The starting design is a 90-residue minibinder aimed at a Wzt C-terminal domain-containing protein from an unclassified member of Candidatus Melainabacteria. Its first strand lies along a target strand, joined by backbone hydrogen bonds, while its other strands, loops and helices touch the surrounding surface. Every structure here is a prediction, and every verdict on binding is computed from those structures, not measured.

Target sequence: MVSPSLLPRHNIGAICSQVSFDKVTHAVHLLNIQNVFQTPTLPATLSQFVVANQWTNAQGNFLQQLEIYTPSGQLLAERKNQFTITSSPPISCHWCIDSFSMMLTLRETGVYFVTISIGRLEGPMESVCNIPFECRLVPVQSAG

Starting binder: MDLSLKEKLELLEKAEKEGSNISLDEMKMGGKDSVERFVTVEVNNLQVSVPLTKEEFEELLKIEKEKGAEKLVEEALKLMKEKVKEAIKQ

In silico complex, binder last:
């Protein structure tokens, strides 16, 4: 029995360089999943940064809110995906594929967070996932 | 996404016949006033996204609110096909 107020299940959340599809099998490829970005200097704009989220096990109209926060707590980026899942259980799914490639400029070292929330349209949002990633400066070559 | 324009059109035509998931998306970068808007159709994991003007995006939201999700999908696919066909003519 599915309650009318049920939200889709968050099955997969990942930061990757690229998402591609097998045109024959329809398999989804999450390429180069990573959580650490090294740079010799700041500020640094990330050339490949895609956030992929798979939502399953519900039909209806939903809102995903994706927010990226800096280590100091500033909102770096946000994305809202108002989506409809039309396929019926037992397997109904939708991918939110949100590219920030060439757009996300890091100005601090430390741990950033991608925060994922889900809700019904005009309903309350529920936080379901918090994906950390780190920006590290490449060490100056040691005197060795 | 690796789909050619022709493959994108084929996916949109498949979506009309078989049904699809649809997403209306907005993106805003911190410190900027501009908002980028998109509509995305998904059929069996494969996706086509098309950028929208603010006016197009708001019209689709209005259609969903007033006439429901089924009408939204119909009008979104019509708009997306028009944009892909125009791009093919280039």
């Amino acid at each position: 029995m599915v309650s009318p107020s049920l939200l889709p299940r968050h099955n997969i959340g990942a930061i990757c360089s690229q998402v591609s599809f097998d045109k024959v099998t329809h398999a989804v490829h999450l390429l180069n999943i990573q959580n650490v970005f090294q740079t010799p200097t700041l500020p640094a704009t990330l050339s490949q940064f895609v956030v992929a989220n798979q939502w399953t096990n519900a039909q209806g109209n939903f809102l995903q809110q994706l927010e990226i926060y800096t280590p100091s707590g500033q909102l770096l980026a946000e994305r809202k995906n108002q989506f409809t899942i039309t396929s019926s259980p037992p397997i109904s799914c939708h991918w939110c594929i949100d590219s920030f490639s060439m757009m996300l400029t890091l100005r601090e070292t430390g741990v950033y967070f991608v925060t994922i929330s889900i809700g019904r349209l005009e309903g309350p949002m529920e936080s379901v996932c918090n994906i950390p990633f780190e920006c590290r400066l490449v060490p100056v070559q040691s005197a060795g | 996404m690796d789909l050619s324009l022709k493959e994108k059109l084929e996916l949109l035509e498949k979506a009309e016949k078989e049904g699809s998931n649809i997403s209306l998306d907005e993106m805003k970068m911190g410190g900027k006033d501009s908002v980028e808007r998109f509509v995305t159709v998904e059929v069996n994991n494969l996706q086509v996204s098309v950028p929208l003007t603010k006016e197009e995006f708001e019209e689709l939201l209005k259609i969903e609110k007033e006439k429901g999700a089924e009408k939204l999908v119909e009008e979104a696919l019509k708009l997306m096909k028009e944009k892909v066909k125009e791009a093919i003519k280039q």

The pairing runs from binder Ile22 to Gly30, opposite target Thr84 to Leu76. Each mutant is built on the current lead, initially this design, and compared with it.

The first mutant has glutamine in place of Met27, a first-strand residue resting against target Arg79, Phe100 and Met103. The modelled interface improves, and this becomes the current lead. Gln27 gives up Met103 but keeps the other contacts, adding hydrogen bonds to Arg79 and the backbone of target Ser99. Its amide probably satisfies polar groups that methionine could only cover.

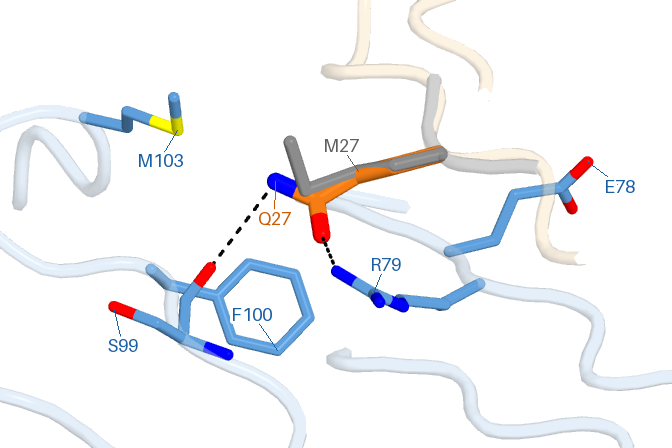
Glutamine in place of Met27 near target Arg79, Ser99 and Phe100, with the old side chain gray, the new one orange and target residues blue. The close-ups each come from a single predicted structure, whose polar contacts are dashed; the text counts only contacts that most of the models share.

Next come aspartate in place of Glu7, a first-helix residue salt-bridged to target Lys23, and valine in place of Gln47, which touches target Phe21 and hydrogen-bonds to the backbone of target Trp95 from the third strand. The pair is expected to reduce affinity sharply. No reliable bound arrangement emerges, so there are no new contacts to read. Aspartate has less reach and valine no polar tip, and either could matter.

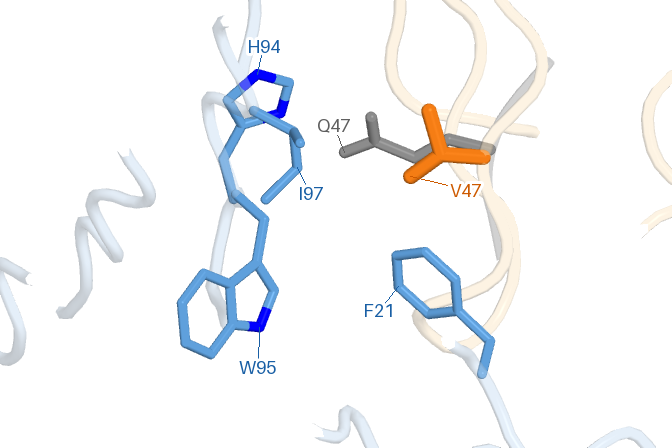
Valine in place of Gln47, with target Phe21 and Trp95.

Another mutant puts asparagine in place of Asp25 and tyrosine in place of Asn44. Asp25 forms a salt bridge with target Arg79 and a hydrogen bond with target Asn81, while Asn44, in a loop, hydrogen-bonds through its backbone to target His26. The modelled interface deteriorates badly. Asn25 keeps Asn81 but loses Arg79, and Tyr44 touches His26 without the bond. Removing the charge is a plausible cause, though the tyrosine may share the blame.

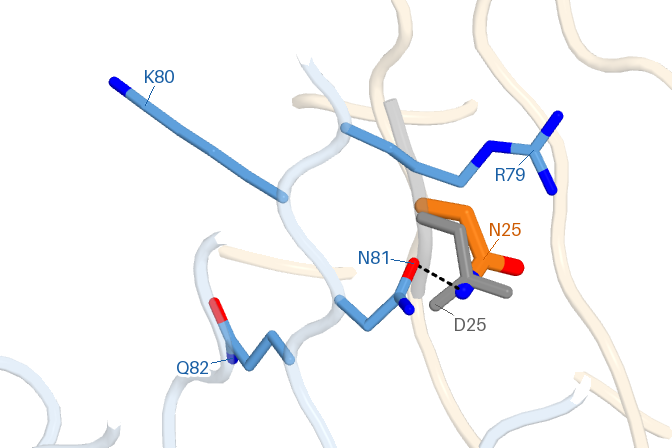
Asparagine in place of Asp25, with target Arg79 and Asn81.

At the end of the first strand, valine goes in place of Met29 and isoleucine in place of Gly30. Met29 lies against target Ala77, Phe100, Met103 and Leu104, and Gly30 pairs with the backbone of target Leu76. This combination is expected to enhance affinity, and both edits carry forward. Val29 keeps its neighbors except Leu104, Ile30 adds side-chain contact with Leu76, and binder Lys32 and Glu36 settle against Met103. The extra packing may help, as may the preference of both new residues for strand geometry.

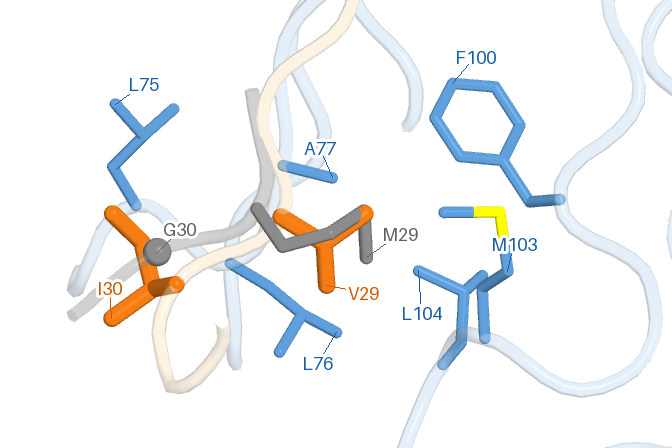
Valine in place of Met29 and isoleucine in place of Gly30, with target Leu76, Ala77, Phe100 and Met103.

The following mutant has phenylalanine in place of Leu3, which touches target Lys23 from the N-terminal loop, and lysine in place of Ile30, beside target Leu76. Predicted affinity is about the same, so neither is kept. Phe3 additionally reaches target Phe21, and Lys30 hydrogen-bonds to target Gln74. Lysine's long carbon stem still covers Leu76, which may explain why the swap is tolerated.

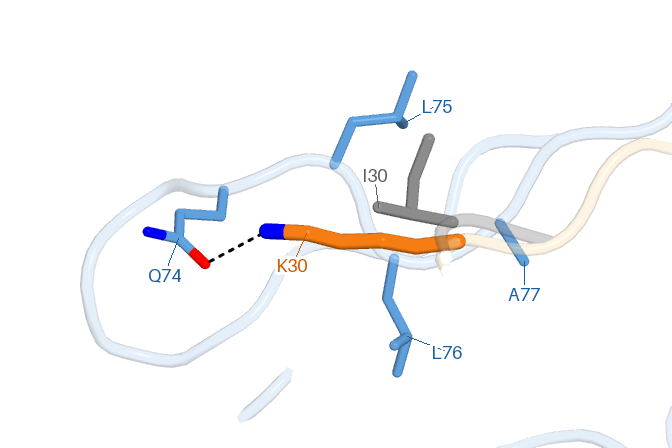
Lysine in place of Ile30, with target Gln74 and Leu76.

Now the edits are arginine in place of Lys28, leucine in place of Ile30 and tyrosine in place of Phe38. The first two old residues pair with the backbones of target Glu78 and Leu76, and Phe38 leans on target Arg79 from the second strand. The modelled interface holds steady, and the current lead stays. These contacts all survive, with Leu30 also touching target Gln74, as suits such conservative swaps.

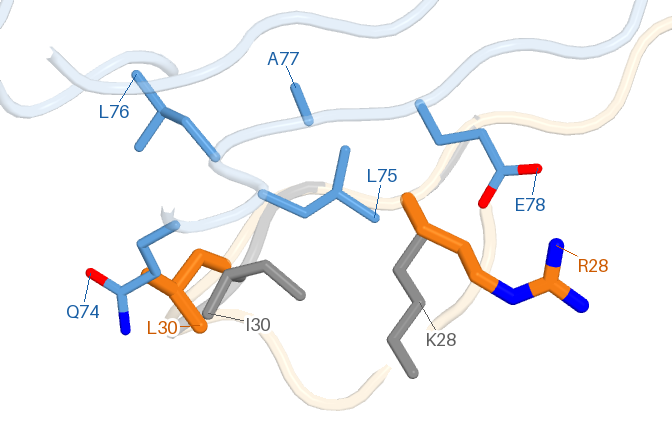
Leucine in place of Ile30 and arginine in place of Lys28, with target Gln74, Leu76 and Glu78.

The next mutant carries arginine in place of Lys14, aspartate in place of Ser20 and threonine in place of Val43. Lys14 and Val43 only graze target His26, as Ser20 does target Thr86. Together the edits are expected to reduce affinity. Arg14 finds no lasting partner and Thr43 remains marginal. Asp20 gains a backbone hydrogen bond to Thr86, while binder Asn21 loses one of its bonds to that residue. These small shifts do not clearly explain the decline.

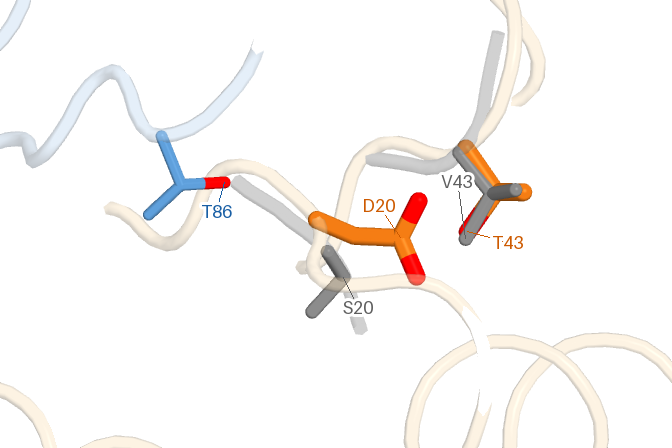
Aspartate in place of Ser20 and threonine in place of Val43, with target Thr86.

Near the N-terminus, asparagine goes in place of Asp2, which brushes target Ser20 and Lys23. Predicted affinity hardly moves, and the edit is dropped. Asn2 hydrogen-bonds to Lys23 and the backbone of target Phe21, but bonds on an exposed tail may be worth little.

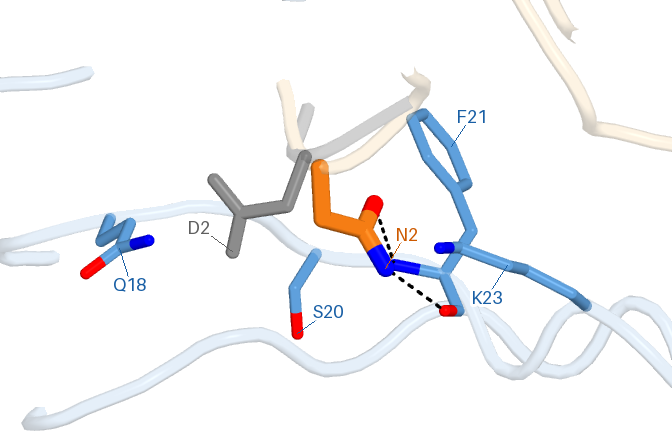
Asparagine in place of Asp2, with target Ser20, Phe21 and Lys23.

Then come lysine in place of Leu24, whose backbone pairs with target Gln82, and methionine in place of Leu46, which sits against target Phe21 and His26 from the third strand. The modelled interface is essentially unchanged, leaving the current lead in place. Lys24 keeps the pairing and lies along Gln82, and Met46 extends to target Lys23. Binder Asn44 loses its backbone bond to His26, perhaps offsetting those gains.

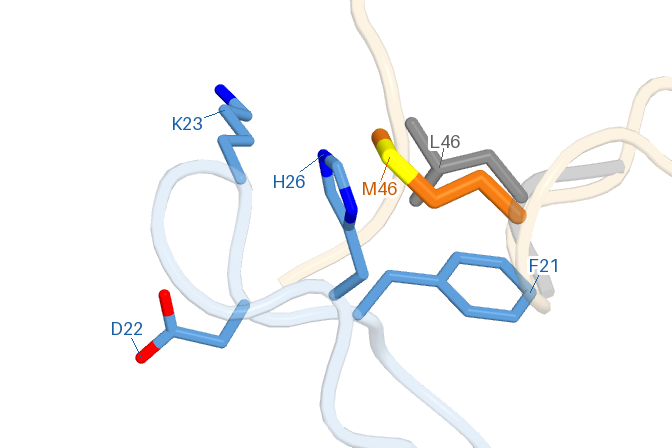
Methionine in place of Leu46, with target Phe21, Lys23 and His26.

Another mutant combines tyrosine in place of Leu3, next to target Lys23, with asparagine in place of Gln27, which engages target Arg79, Ser99 and Phe100. A large drop in affinity is predicted. Tyr3 still touches Lys23, but Asn27 holds only Arg79, and binder Asp25 loses its salt bridge to that arginine. Asparagine is one carbon shorter than glutamine and probably cannot span the site, although it is not tested alone.

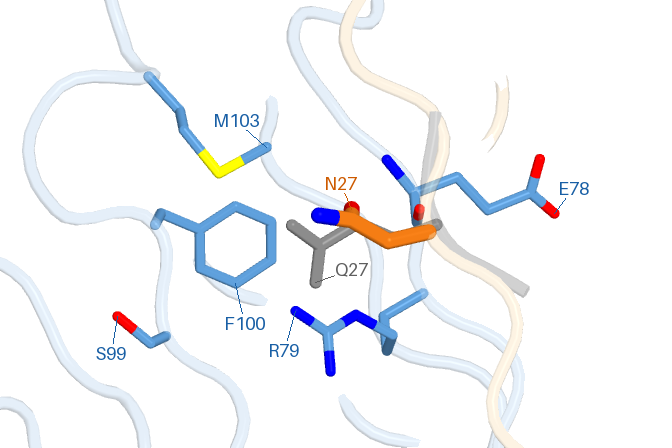
Asparagine in place of Gln27, with target Arg79, Ser99 and Phe100.

Lysine in place of Ile30, beside target Leu76, returns along with glutamate in place of Leu61 and arginine in place of Glu64. The latter two sit on the second helix, where Leu61 skims target Gln82 and Glu64 hydrogen-bonds to it. The modelled interface improves, and all three edits enter the current lead. Lys30 again bonds to target Gln74. Glu61 and Arg64 both hydrogen-bond to Gln82, and Arg64 also lies against it and target Leu121. Since Lys30 brought no gain in its earlier pairing, the helix edits are the likelier source, though neither is isolated.

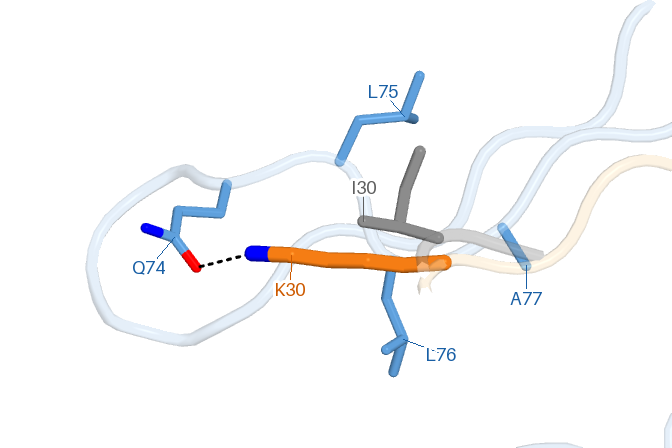
Lysine in place of Ile30, shown beside target Gln74, Leu75, Leu76 and Ala77.

The next edit is phenylalanine in place of Met1, which has only faint contact with target Ser20, Phe21 and Lys23. It leaves expected affinity level and is not kept. The ring settles against target Gln18 and Ser20, polar residues that probably offer it little reward.

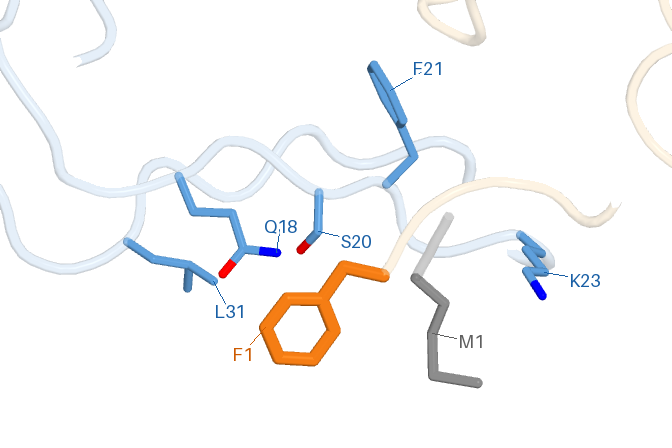
Phenylalanine in place of Met1, with target Gln18, Ser20, Phe21 and Lys23.

In the loop after the first strand, arginine goes in place of Lys32, now on the fringe of target Met102 and Met103. The modelled interface neither improves nor deteriorates appreciably, so lysine stays. Arg32 makes firmer contact with Met103 but gains no polar partner.

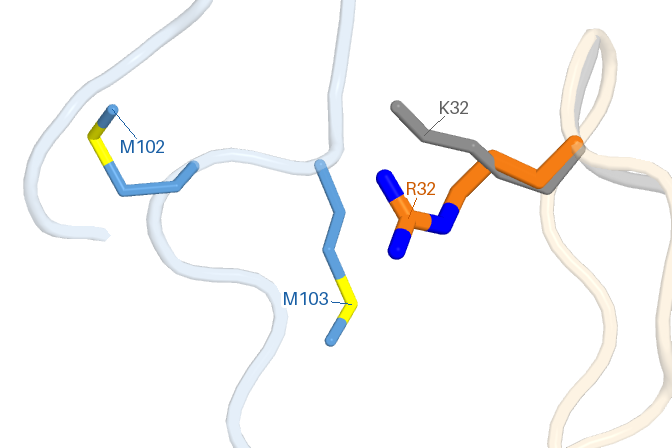
Arginine in place of Lys32, with target Met102 and Met103.

On the second strand, tyrosine goes in place of Glu42, which hydrogen-bonds to target His94 and the backbone of target Trp95. This single edit is expected to reduce affinity. Tyr42 touches His94 but makes neither bond, and binder Asn21 loses contact with target Ile85 and Cys93. The site seems to need the carboxylate's hydrogen bonds more than added bulk.

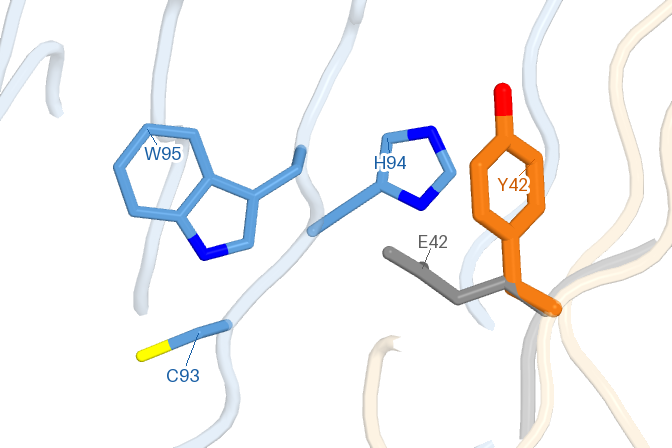
Tyrosine in place of Glu42, with target Cys93, His94 and Trp95.

Another mutant has asparagine in place of Ser20, phenylalanine in place of Gln27 and threonine in place of Asn45. Ser20 bonds through its backbone to target Thr86, Gln27 bonds to target Arg79 and Ser99, and Asn45 bonds to the backbone of target His26. Here the modelled interface deteriorates severely. Asn20 keeps its bond, but Phe27 offers only packing, against target Arg79, Phe100 and Met103, and Thr45 touches target Phe21 and Val28 without bonding to His26. Binder Asp25 also loses its salt bridge. The missing polar contacts probably account for the fall, without singling out one edit.

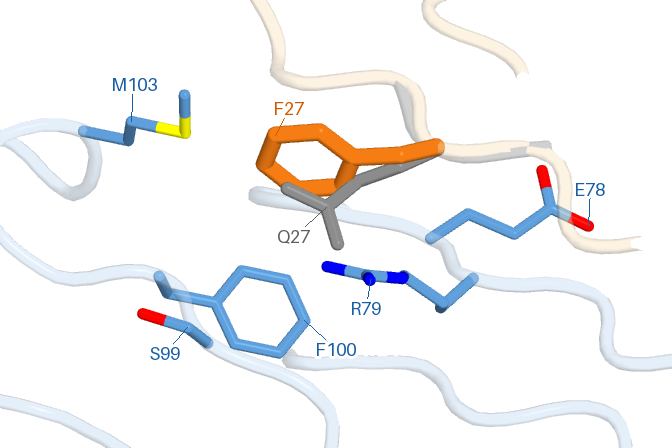
Phenylalanine in place of Gln27, with target Arg79, Ser99, Phe100 and Met103.

Next are leucine in place of Glu26, whose backbone pairs with target Lys80, and lysine in place of Arg64, which contacts target Gln82 and Leu121. Predicted affinity falls steeply. The binder shifts, so that Leu26 pairs with Gln82 and binder Asn21 loses its bonds to target Thr86. Lys64 still reaches Gln82 and Leu121. The slipped strand register is the likely problem, though which edit triggers it is unclear.

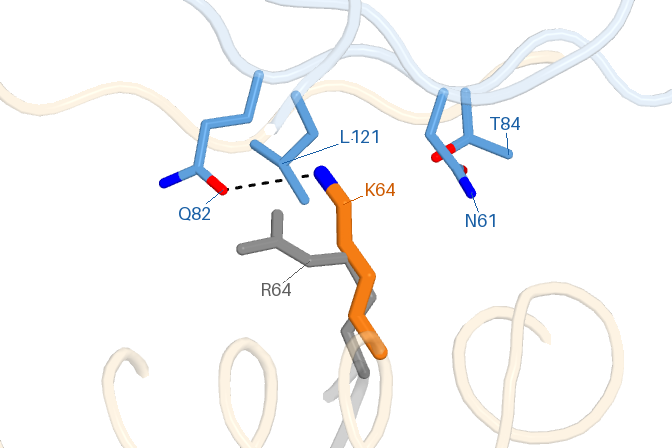
Lysine in place of Arg64, with target Gln82 and Leu121.

A further mutant brings tyrosine in place of Asp2, tryptophan in place of Gln27 and valine in place of Lys65. Asp2 now bonds through its backbone to target Lys23, Gln27 bridges target Arg79 and Ser99, and Lys65, on the second helix, has no stable target contact. The set is expected to reduce affinity. Tyr2 only brushes Lys23, and Val65 stays clear of the target. Trp27 covers target Arg79, Phe100 and Met103 without glutamine's hydrogen bonds, again suggesting that bulk cannot replace them.

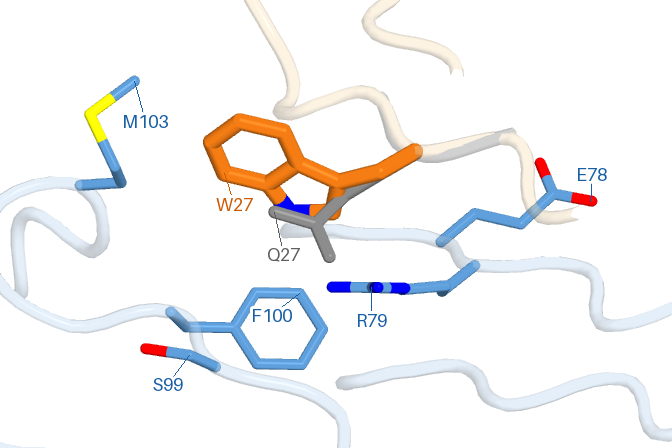
Tryptophan in place of Gln27, with target Arg79, Ser99, Phe100 and Met103.

The best design overall carries Gln27, Val29, Lys30, Glu61 and Arg64. Its modelled interface is confidently predicted and far better than the starting one.

Final binder: MDLSLKEKLELLEKAEKEGSNISLDEQKVKGKDSVERFVTVEVNNLQVSVPLTKEEFEELEKIRKEKGAEKLVEEALKLMKEKVKEAIKQ

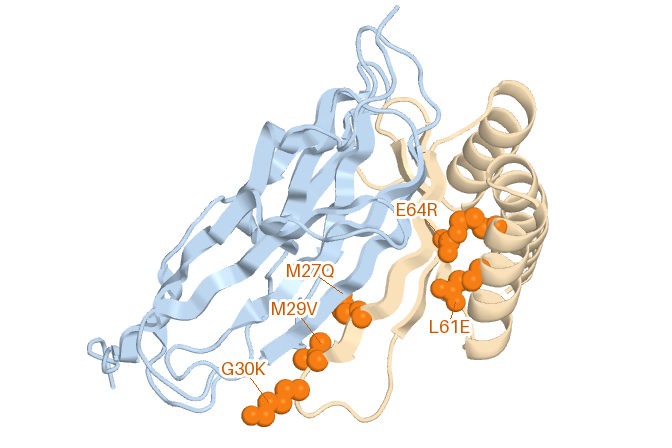
The final complex, with the target pale blue, the binder pale orange and the side chains that differ from the start as orange spheres.

For this target, the predictions favor a binder strand held in register along target Leu76 to Thr84, with well-placed polar side chains around it. The clearest preferences are glutamine at binder position 27, reaching target Arg79 and Ser99, and glutamate at 42, bonding to target His94 and Trp95. Evidence from combined edits supports aspartate at 25 beside target Arg79, a compact hydrophobic residue at 29, a side chain at 30 long enough to cover target Leu76, and glutamate at 61 with arginine at 64 around target Gln82. Binder Glu7, Glu26, Asn44, Asn45 and Gln47 are safest retained, although none was changed alone.

The predictions disfavor shortening the side chain at 27, trading the hydrogen bonds at 27 or 42 for aromatic rings, and disturbing the salt bridge to target Arg79 or the strand register. Extra contacts from the binder's first few residues or position 32 bring little modelled benefit.